Antibody Fv replacements against an L7Ae-like protein

An asparagine on one of the target's helices lay at the centre of the site, approached by hydrogen-bonding groups from both antibody chains. The target was the ribosomal protein L7Ae-like RNA K-turn-binding protein from Bacillota, and the binder was an antibody Fv. Every structure described here, like every gain, loss or tie, was a computational estimate rather than a measurement. Residues were numbered sequentially along each chain, not by an antibody numbering convention.

Target sequence: MNNKIYSMIGIANKGGKVAIGYDVTCLNIEKNKSVLVLIAADASEKTKKNILYVCDKFNCKHIEYGEKELLGKFLGRKMVSVLSVNDENIASYLLNNL

Starting Fv: VH: QVQLQESGPGLVEPSGTLSLTCAVSGGSNTDSVRWTWVRQTPGTGLEWIGEIFPNGSTNYNPSLKSRVTISVDKSKNQFSLKLSSVIAADTAAYYCARLDLAEDFGYYWGQGTLVTVSS VL: DIQMTQSPSSLSASVGDRVSITCRASQNIGDLLNWYQQKPGKAPKLLINAGDTLQSGVPSRVSGSGSGTDFTLTISSLQSEDFATYYCQQLFSLPYTFGQGTKVEIK

Predicted structure:
């Protein structure tokens, strides 16, 4: 069950539907490109506070899910704390499989 | 039980505008719902035309984007398709459909209506 | 656009036969693939969503499998009501393309 979410994030990233990292996620939120922001459950409190402020300001949907090392593994990175999902079907798939 | 019913002229002249309406009854109209047009011909098979969200946002097939407009009228519980500058290749069965990704991740289809482009 | 290629384009079979239809995507679509059945003069009917999830009211002889690029629809013991055309559709990337169809005919 858990692997469906991590696997789809990896596939979506290869399909160009995900933006990885704090700075690019904020940019995509501000440009109204972000459909869903995913925040690692073990991200630092500073990271969570800052990204949630931007999400609230721009009325961008967000969830906390997963661990930054596991997100990193499926995305070809050491760790990923924040990412933006820029596709409606992918966002809905992730939400339906929580 | 959502019900979808297409209506509109079955014959359109070349270079004219194909105009169809889909009347929706039943079902919920949540933010996850998408109202969709698909067409079918023996030559091109099933072709996704485009979709509209309840908030008015649209996505169109790039092959048709310059000629297609989908709109929604919430007060009448209807959505519509306009396809401009039609040619014989636009002759097809046109289906409206509902997609709710929060439910079954698939289309519920109307009955379809044949539109012929001919002089 | 993601190309969806079905195989075969048509097949002839008898009641009781096991039939399989394949659908290949030109890129990885995860499991975002639906299967539809269409009878003449009727709209397509959803059979399988997300590669393998059987819709309510669809008989258990119908099954779906696969993920990534290769998907299969199987009817384990063909019945008279199964003679129809079958389509796959990807919902991974716009435009949400369909396969060209597989017509299943009585032998």
């Amino acid at each position: 069950m858990n692997n469906k979410i991590y696997s789809m994030i990896g596939i979506a990233n290869k399909g160009g539907k995900v933006a990885i990292g704090y700075d690019v996620t904020c940019l995509n939120i501000e440009k109204n490109k972000s459909v869903l922001v995913l925040i690692a459950a073990d991200a630092s409190e500073k990271t969570k506070k800052n990204i949630l402020y931007v999400c609230d300001k721009f009325n961008c949907k967000h969830i906390e899910y997963g661990e930054k090392e596991l997100l990193g593994k499926f995305l070809g990175r050491k760790m990923v704390s924040v990412l933006s999902v820029n596709d409606e079907n992918i966002a809905s798939y992730l939400l339906n499989n929580l | 039980q959502v019900q979808l019913q297409e209506s509109g002229p079955g014959l359109v002249e070349p270079s004219g505008t194909l105009s169809l309406t889909c009347a929706v009854s039943g079902g919920s109209n949540t933010d996850s719902v998408r109202w969709t047009w698909v067409r079918q011909t023996p030559g091109t098979g099933l072709e996704w035309i485009g979709e509209i969200f309840p908030n008015g946002s649209t996505n169109y097939n790039p092959s048709l984007k310059s000629r297609v407009t989908i709109s929604v009228d919430k007060s009448k519980n209807q959505f519509s398709l306009k396809l401009s500058s039609v040619i014989a290749a636009d002759t097809a069965a046109y289906y409206c459909a509902r997609l709710d990704l929060a439910e079954d991740f698939g289309y519920y289809w109307g009955q379809g209506t044949l539109v012929t482009v001919s002089s | 656009d993601i190309q969806m290629t079905q195989s075969p384009s048509s097949l002839s079979a008898s009641v009781g036969d096991r039939v399989s239809i394949t659908c290949r995507a030109s890129q990885n679509i995860g499991d975002l693939l639906n299967w539809y059945q269409q009878k003449p003069g009727k709209a397509p009917k959803l059979l399988i969503n997300a590669g393998d999830t059987l819709q309510s009211g669809v008989p258990s002889r119908v099954s779906g499998s696969g993920s990534g690029t290769d998907f299969t629809l199987t009817i384990s013991s063909l019945q008279s009501e199964d003679f129809a055309t079958y389509y796959c559709q990807q919902l991974f990337s716009l435009p949400y393309t369909f396969g060209q169809g597989t017509k299943v005919e009585i032998k």

In the starting model that asparagine, target Asn89, made hydrogen bonds with heavy-chain Arg34, light-chain Tyr96 and the backbone of light-chain Leu91. The light-chain loops covered a largely nonpolar patch formed by target Met8, Ile11, Ala12, Ile90 and Tyr93, while the heavy chain reached target Glu88, Ser92 and Asn96. Each step was made on, and compared with, the incumbent, meaning the best design up to that point.

1. Heavy-chain Phe105→Leu replaced a CDR-H3 ring that only grazed target Asn89. The mutant looked like an improvement in predicted binding and became the incumbent. Leu105 packed against target Asn89, Ser92 and Tyr93, and the backbone of heavy-chain Leu101 gained a hydrogen bond to target Ser92. Leu101 lost its packing on Asn89, and light-chain Asp31 lost a salt bridge to target Lys4. The smaller, branched side chain probably settled against the helix more easily than the flat ring had.

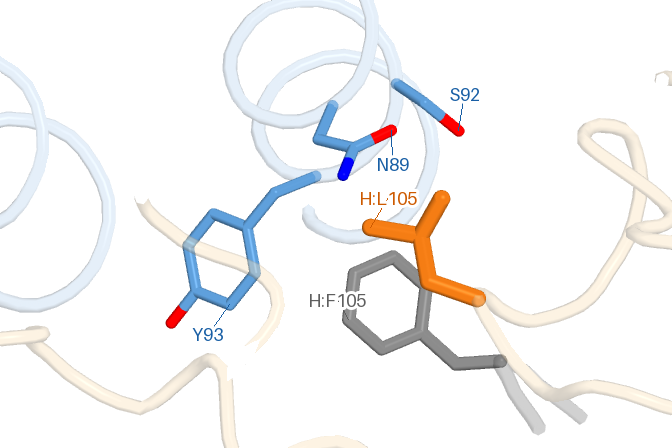
Heavy-chain Phe105→Leu beside target Asn89, Ser92 and Tyr93, with the old side chain gray, the new one orange and the target's residues blue. These views use one predicted model apiece and draw its polar contacts as dashes; the text follows the consensus of the predictions, so the two can differ.

2. Heavy-chain Leu105→Tyr/light-chain Pro95→Ser changed the leucine lying on target Asn89, Ser92 and Tyr93, together with a CDR-L3 proline that had no steady contact. If this pair were made, the prediction ran, binding would be severely compromised, and the incumbent stayed. No reliable binding arrangement emerged. A ring at 105 may again have fitted poorly, or losing the proline may have loosened CDR-L3; the step could not separate the two.

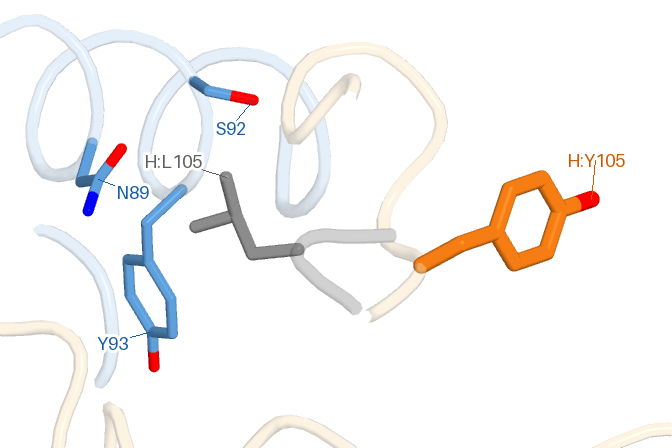
Heavy-chain Leu105→Tyr, laid onto the earlier design's pose, with target Asn89, Ser92 and Tyr93.

3. Heavy-chain Phe53→Leu/light-chain Phe92→Met exchanged two aromatic residues. Phe53, in CDR-H2, rested on target Glu88, while Phe92, in CDR-L3, spread across target Ile11, Ala12, Gly15, Lys17 and Ile90. With both replacements in place, the binder was predicted to bind far worse, and neither was kept. The model could not place the variant with confidence. Leucine and methionine preserved nonpolar character but not a broad, rigid face, which may have mattered at either position.

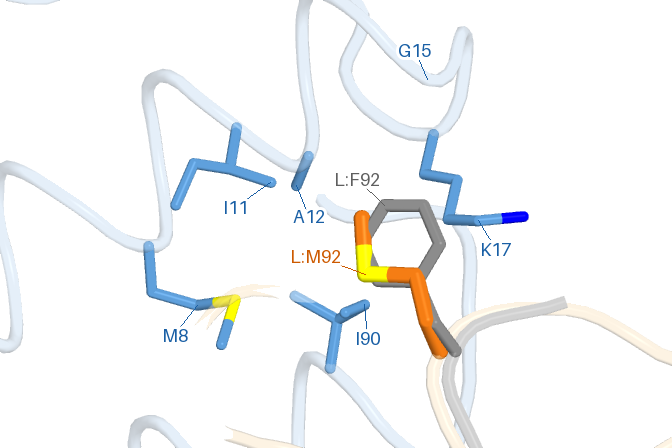
Light-chain Phe92→Met, laid onto the earlier design's pose, with target Met8, Ile11, Ala12, Gly15, Lys17 and Ile90.

4. Light-chain Leu94→Thr altered a CDR-L3 residue with no consistent target contact. Following the replacement, the binder was expected to bind about as strongly as before, so the incumbent kept its leucine. Thr94 likewise stayed clear of the target, which probably explained why a smaller, more polar side chain made so little difference.

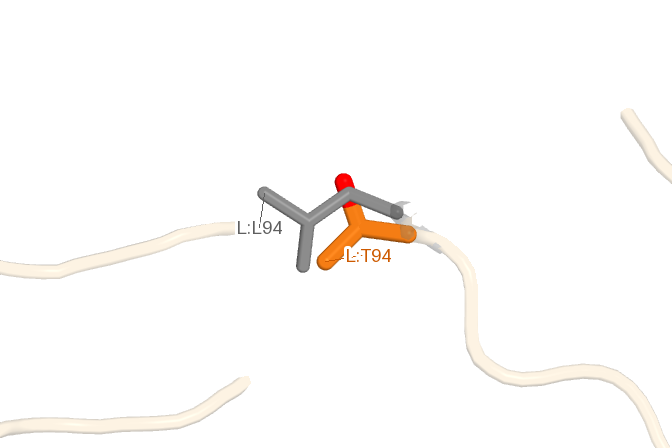
Light-chain Leu94→Thr, with no target residue close enough to be drawn.

5. Light-chain Gly30→Ser/Asp31→Glu enlarged neighbouring residues in CDR-L1. Gly30 had brushed target Met8 and Ile11, and Asp31 had both packed against and hydrogen-bonded to target Tyr93. Should the pair be adopted, the model indicated, the target would be held much more weakly, and it was set aside. Ser30 pressed on Met8 and Ile11, Glu31 kept the packing on Tyr93 without the hydrogen bond, and the binder shifted on the target. Crowding at 30 or an overlong acid at 31 could each have displaced the loop.

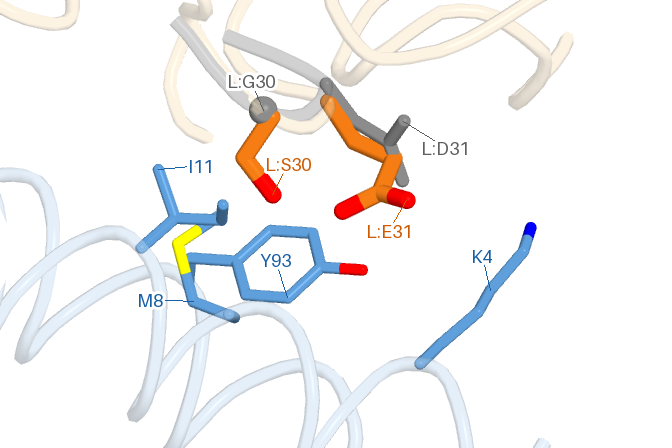
Light-chain Gly30→Ser/Asp31→Glu with target Lys4, Met8, Ile11 and Tyr93.

6. Heavy-chain Leu105→Arg put a long, charged side chain where leucine packed on target Asn89, Ser92 and Tyr93. In the predictions this looked like a long step backward, and leucine stayed. Arg105 hydrogen-bonded to Asn89 and Ser92 and packed on Tyr93. Salt bridges formed from heavy-chain Arg34 to target Glu88 and from light-chain Asp31 to target Lys4, and heavy-chain Leu101 regained its packing on Asn89. However, Arg34 and light-chain Tyr96 both lost their hydrogen bonds to Asn89. The new polar contacts apparently could not pay for disturbing that network and bringing a charge into the interface.

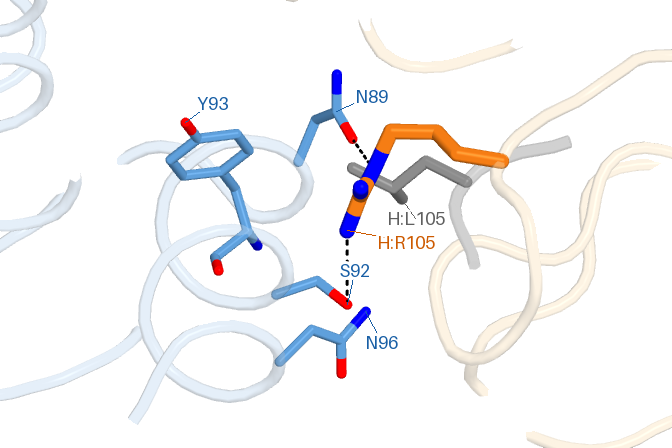
Heavy-chain Leu105→Arg with target Asn89, Ser92, Tyr93 and Asn96.

7. Light-chain Phe92→Tyr added a hydroxyl to the ring covering target Ile11, Ala12, Gly15, Lys17 and Ile90. If it were made, predicted binding would be badly compromised, so Phe92 was retained. The variant had no dependable placement on the target. The mostly nonpolar hollow probably offered neither room nor a partner for the hydroxyl. Together with step 3, this suggested a close fit to phenylalanine, although only the tyrosine had been tested alone.

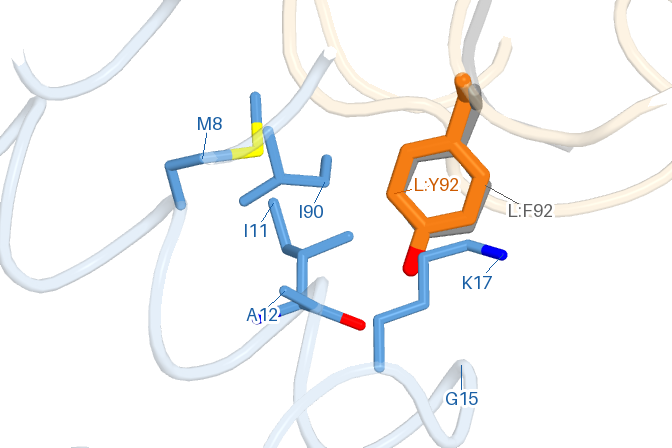
Light-chain Phe92→Tyr, laid onto the earlier design's pose, with target Met8, Ile11, Ala12, Gly15, Lys17 and Ile90.

8. Light-chain Ala50→Pro changed a CDR-L2 residue that made no lasting contact with the target. With proline in place, the binder was computed to bind far worse, and the incumbent stood. No convincing complex was obtained, and the alanine's contacts did not explain why. Proline restricts backbone angles and lacks an amide hydrogen, so it may have distorted the loop near target Tyr93.

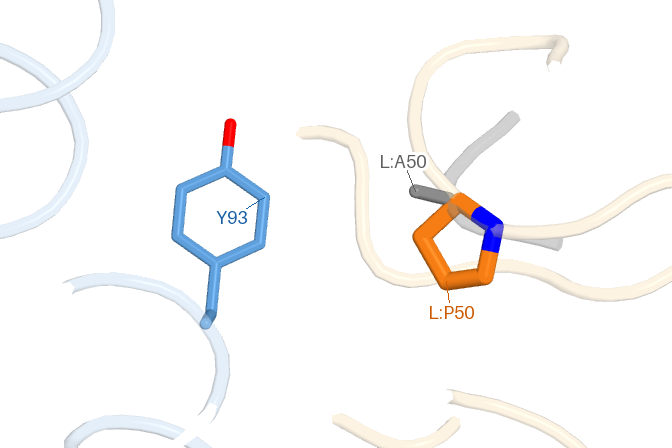
Light-chain Ala50→Pro, laid onto the earlier design's pose, with target Tyr93.

9. Heavy-chain Asp104→Asn/Tyr107→Met involved two CDR-H3 residues, an aspartate that just reached target Asn96 and a tyrosine with no steady contact. Following these replacements, the binder was predicted to bind more strongly, and both entered the incumbent. Asn104 packed on Asn96, while Met107 remained off the target. A neutral amide may have been easier than a carboxylate to bring against this uncharged polar surface. An indirect effect of Met107 on the loop was also possible, so neither could be credited alone.

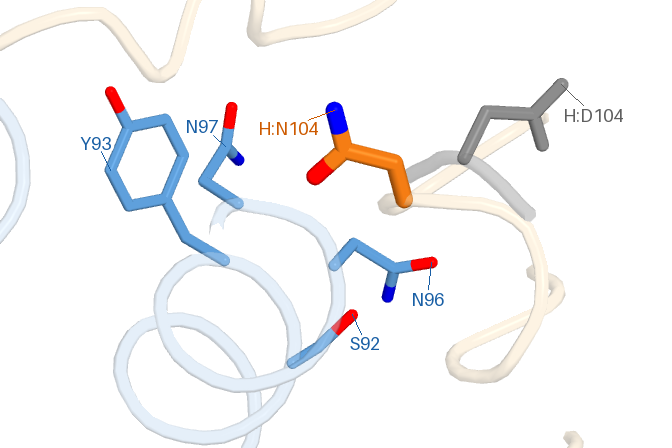
Heavy-chain Asp104→Asn with target Ser92, Tyr93, Asn96 and Asn97.

10. Light-chain Leu32→Ile rearranged a CDR-L1 side chain that lay against target Met8 and Tyr93. Should it be adopted, the target was expected to be held far more weakly, and it was dropped. The calculation did not settle on a trustworthy pose. Isoleucine has the same size as leucine but branches next to the backbone, so the likely problem was shape.

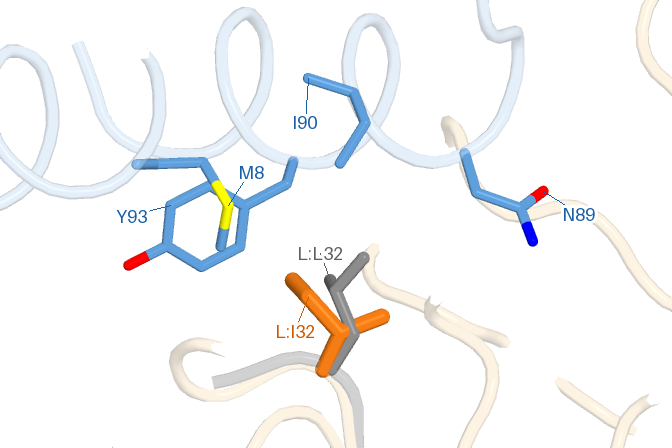
Light-chain Leu32→Ile, laid onto the earlier design's pose, with target Met8, Asn89, Ile90 and Tyr93.

11. Light-chain Tyr96→Trp replaced the CDR-L3 residue whose side chain hydrogen-bonded to target Asn89. The modelled mutant looked like a major setback for binding, and tyrosine stayed. Its position on the target could not be established. Tryptophan can also donate a hydrogen bond, but from a different point on a bulkier ring, which probably did not suit the crowded space around Asn89.

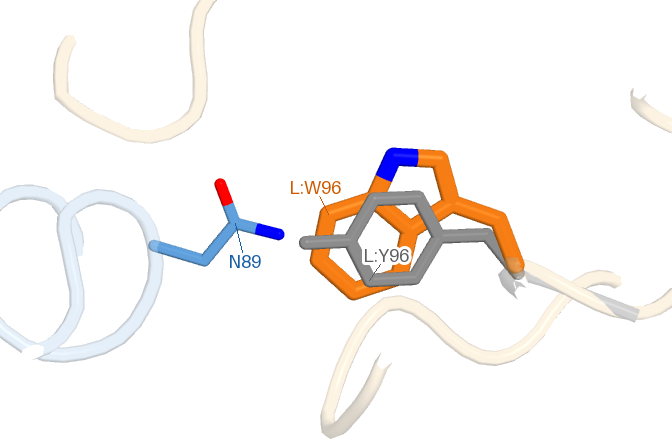
Light-chain Tyr96→Trp, laid onto the earlier design's pose, with target Asn89.

12. Heavy-chain Arg34→Lys kept the positive charge on a CDR-H1 residue that hydrogen-bonded to target Asn89. If this replacement were made, predicted binding would be improved, and the variant became the incumbent. Lys34 preserved the hydrogen bond, while heavy-chain Leu101 lost its backbone hydrogen bond to target Asn96. The contacts therefore did not explain the gain. Possibly the compact amino group fitted among the other partners of Asn89 more comfortably than a broad guanidinium group.

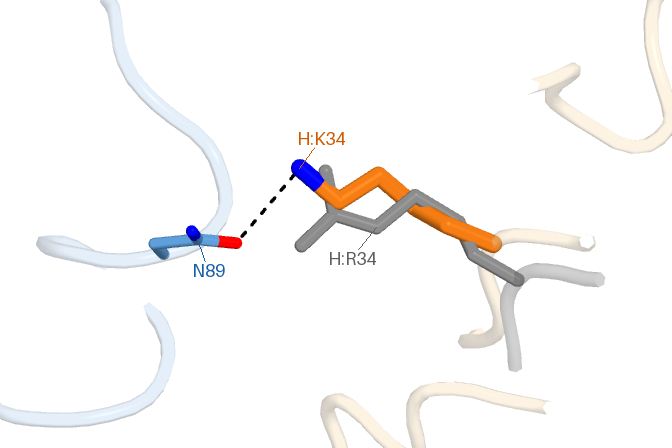
Heavy-chain Arg34→Lys with target Asn89.

13. Heavy-chain Leu101→Asn made a CDR-H3 residue polar. The leucine had packed on target Glu88 and Ser92 and hydrogen-bonded to Ser92 through its backbone. With asparagine in place, the binder was predicted to bind much worse, and Leu101 was kept. Asn101 retained the Ser92 contacts and added a hydrogen bond to Glu88 and a backbone hydrogen bond to target Asn96, but heavy-chain Leu105 came away from Ser92. Polar groups must give up water to pair with each other, so the new bonds were probably worth less than the lost nonpolar packing.

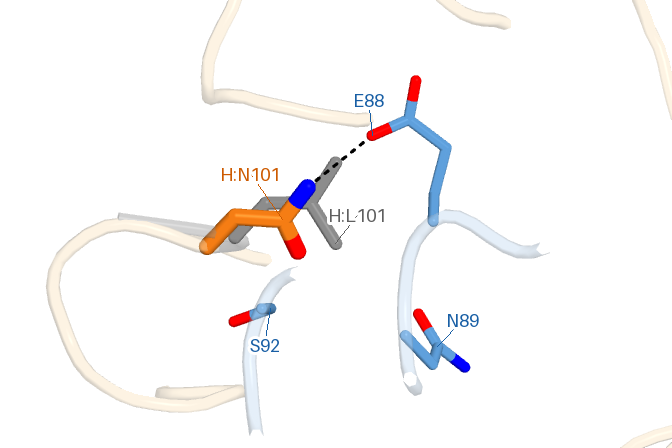
Heavy-chain Leu101→Asn with target Glu88, Asn89 and Ser92.

14. Heavy-chain Leu99→Ser shortened a CDR-H3 residue that made only glancing contact with target Asn89. Following the replacement, computed binding was far weaker, and the incumbent was unchanged. Ser99 had no steady target contact. Heavy-chain Asn104 gained a backbone hydrogen bond to target Ser92, while heavy-chain Leu105 lost its packing there. These changes further along the loop suggested that Leu99 helped support the shape of CDR-H3.

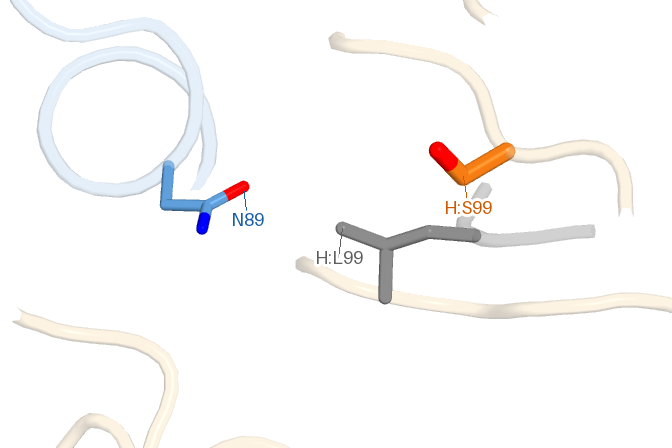
Heavy-chain Leu99→Ser with target Asn89.

15. Heavy-chain Lys34→Ser/light-chain Asp31→Tyr changed the lysine hydrogen-bonded to target Asn89 and the aspartate that bonded to and packed on target Tyr93. Should both be adopted, the predicted hold on the target would be much weaker, so neither was carried forward. No credible pose was found. Serine was probably too short to reach Asn89, and tyrosine may have crowded Tyr93, but their effects could not be told apart.

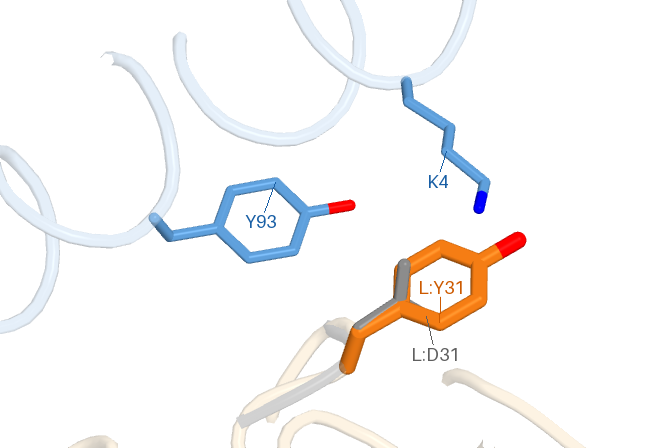
Light-chain Asp31→Tyr, laid onto the earlier design's pose, with target Lys4 and Tyr93.

16. Heavy-chain Lys34→Ser/light-chain Leu91→Tyr altered hydrogen-bonding partners of target Asn89 on both chains, the lysine having used its side chain and the CDR-L3 leucine its backbone. The mutant looked like a steep decline in predicted binding and was discarded. The model again gave no secure placement. A larger ring at 91 could have displaced that backbone. Ser34 was common to this step and the previous one, which made it a suspect, though it was never tested alone.

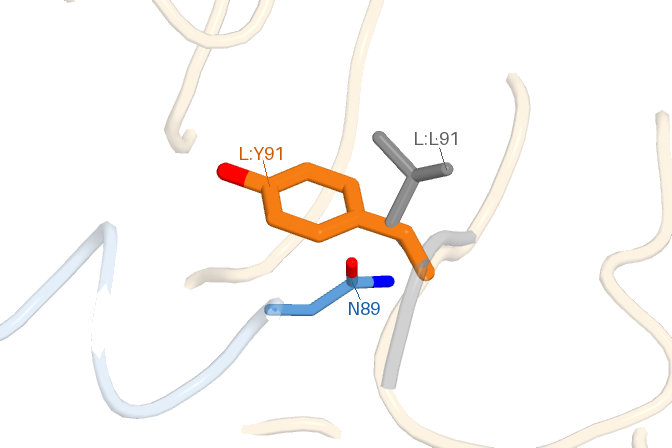
Light-chain Leu91→Tyr, laid onto the earlier design's pose, with target Asn89.

17. Heavy-chain Leu101→Ile moved the branch point of the side chain resting on target Glu88 and Ser92. If it were made, binding was expected to be compromised, and the incumbent remained. Ile101 kept the backbone hydrogen bond to Ser92 but packed on neither residue, while heavy-chain Ala102 gained a backbone hydrogen bond to target Asn96. The predicted loss was milder than with asparagine, suggesting that both nonpolar character and leucine's shape counted here.

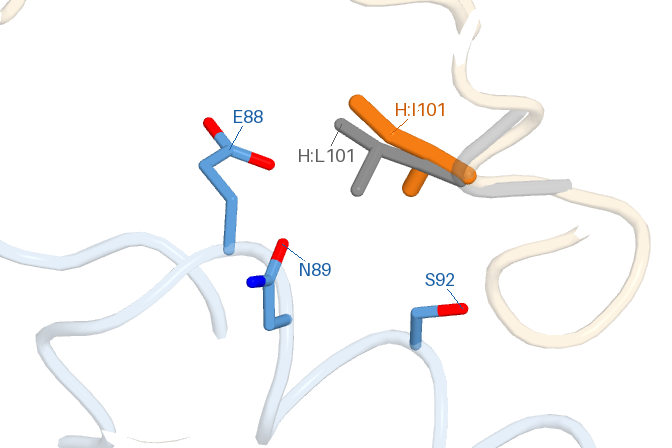
Heavy-chain Leu101→Ile with target Glu88, Asn89 and Ser92.

18. Heavy-chain Leu99→Ile/Asn104→Trp changed the leucine skimming target Asn89 and the asparagine packed on target Asn96. With the pair in place, the binder was predicted to bind far worse, and it was not kept. Trp104 spread over target Tyr93, Asn96 and Asn97, while Ile99, like serine before it, made no steady contact. The wider footprint did not account for the result. Altered loop support at 99 or a bulky ring on a largely polar surface could have been responsible.

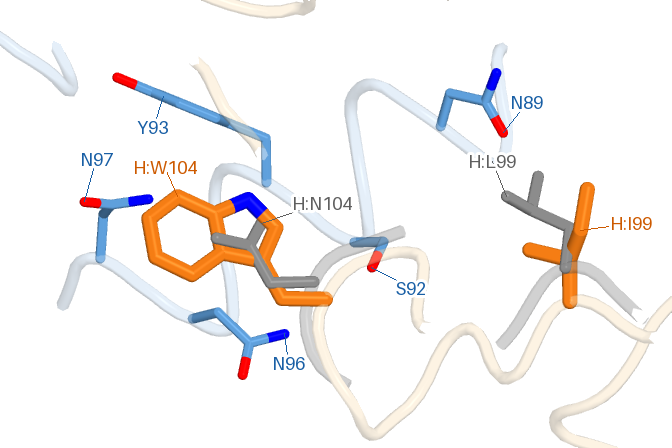
Heavy-chain Leu99→Ile/Asn104→Trp with target Asn89, Ser92, Tyr93, Asn96 and Asn97.

The best design overall was the incumbent from step 12, carrying heavy-chain Arg34→Lys/Asp104→Asn/Phe105→Leu/Tyr107→Met and an unchanged light chain. Its modelled interface was confident, and it was predicted to bind far better than the starting Fv.

Final Fv: VH: QVQLQESGPGLVEPSGTLSLTCAVSGGSNTDSVKWTWVRQTPGTGLEWIGEIFPNGSTNYNPSLKSRVTISVDKSKNQFSLKLSSVIAADTAAYYCARLDLAENLGMYWGQGTLVTVSS VL: DIQMTQSPSSLSASVGDRVSITCRASQNIGDLLNWYQQKPGKAPKLLINAGDTLQSGVPSRVSGSGSGTDFTLTISSLQSEDFATYYCQQLFSLPYTFGQGTKVEIK

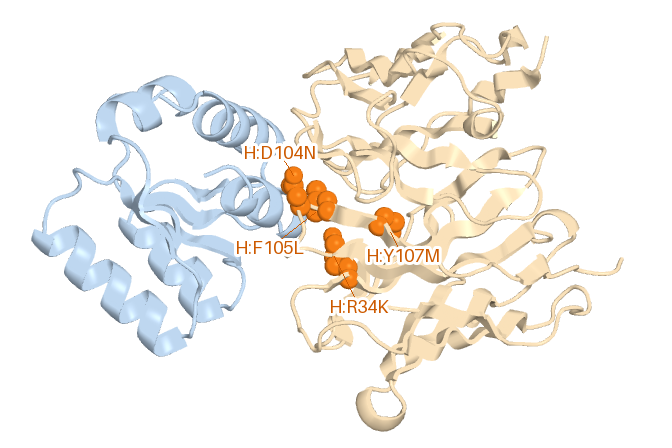
The whole final complex, with the target pale blue, the binder pale orange and the side chains that differ from the start shown as orange spheres.

For this target, the predictions favored surrounding Asn89 with hydrogen bonds from heavy-chain Lys34, light-chain Tyr96 and the backbone of light-chain Leu91. They favored leucines at heavy-chain 101 and 105 to pack along target Glu88, Asn89 and Ser92, with Leu99 as likely loop support. The preferred design also had heavy-chain Phe53 on target Glu88 and a small neutral amide at heavy-chain 104 beside target Asn96, though neither was tested in isolation. On the light chain, the predictions favored Phe92 in the hollow around target Ile11 and Ile90, Leu32 against target Met8 and Tyr93, and keeping Gly30 and Asp31 together.

The replacements to avoid, by these predictions, were larger rings at light-chain 92 and 96, isoleucine in place of the packing leucines at light-chain 32 and heavy-chain 101, proline at light-chain 50, and polar or charged substitutes for the CDR-H3 leucines. Extra hydrogen bonds and salt bridges were not favored when they came at the cost of close nonpolar packing or the network around target Asn89.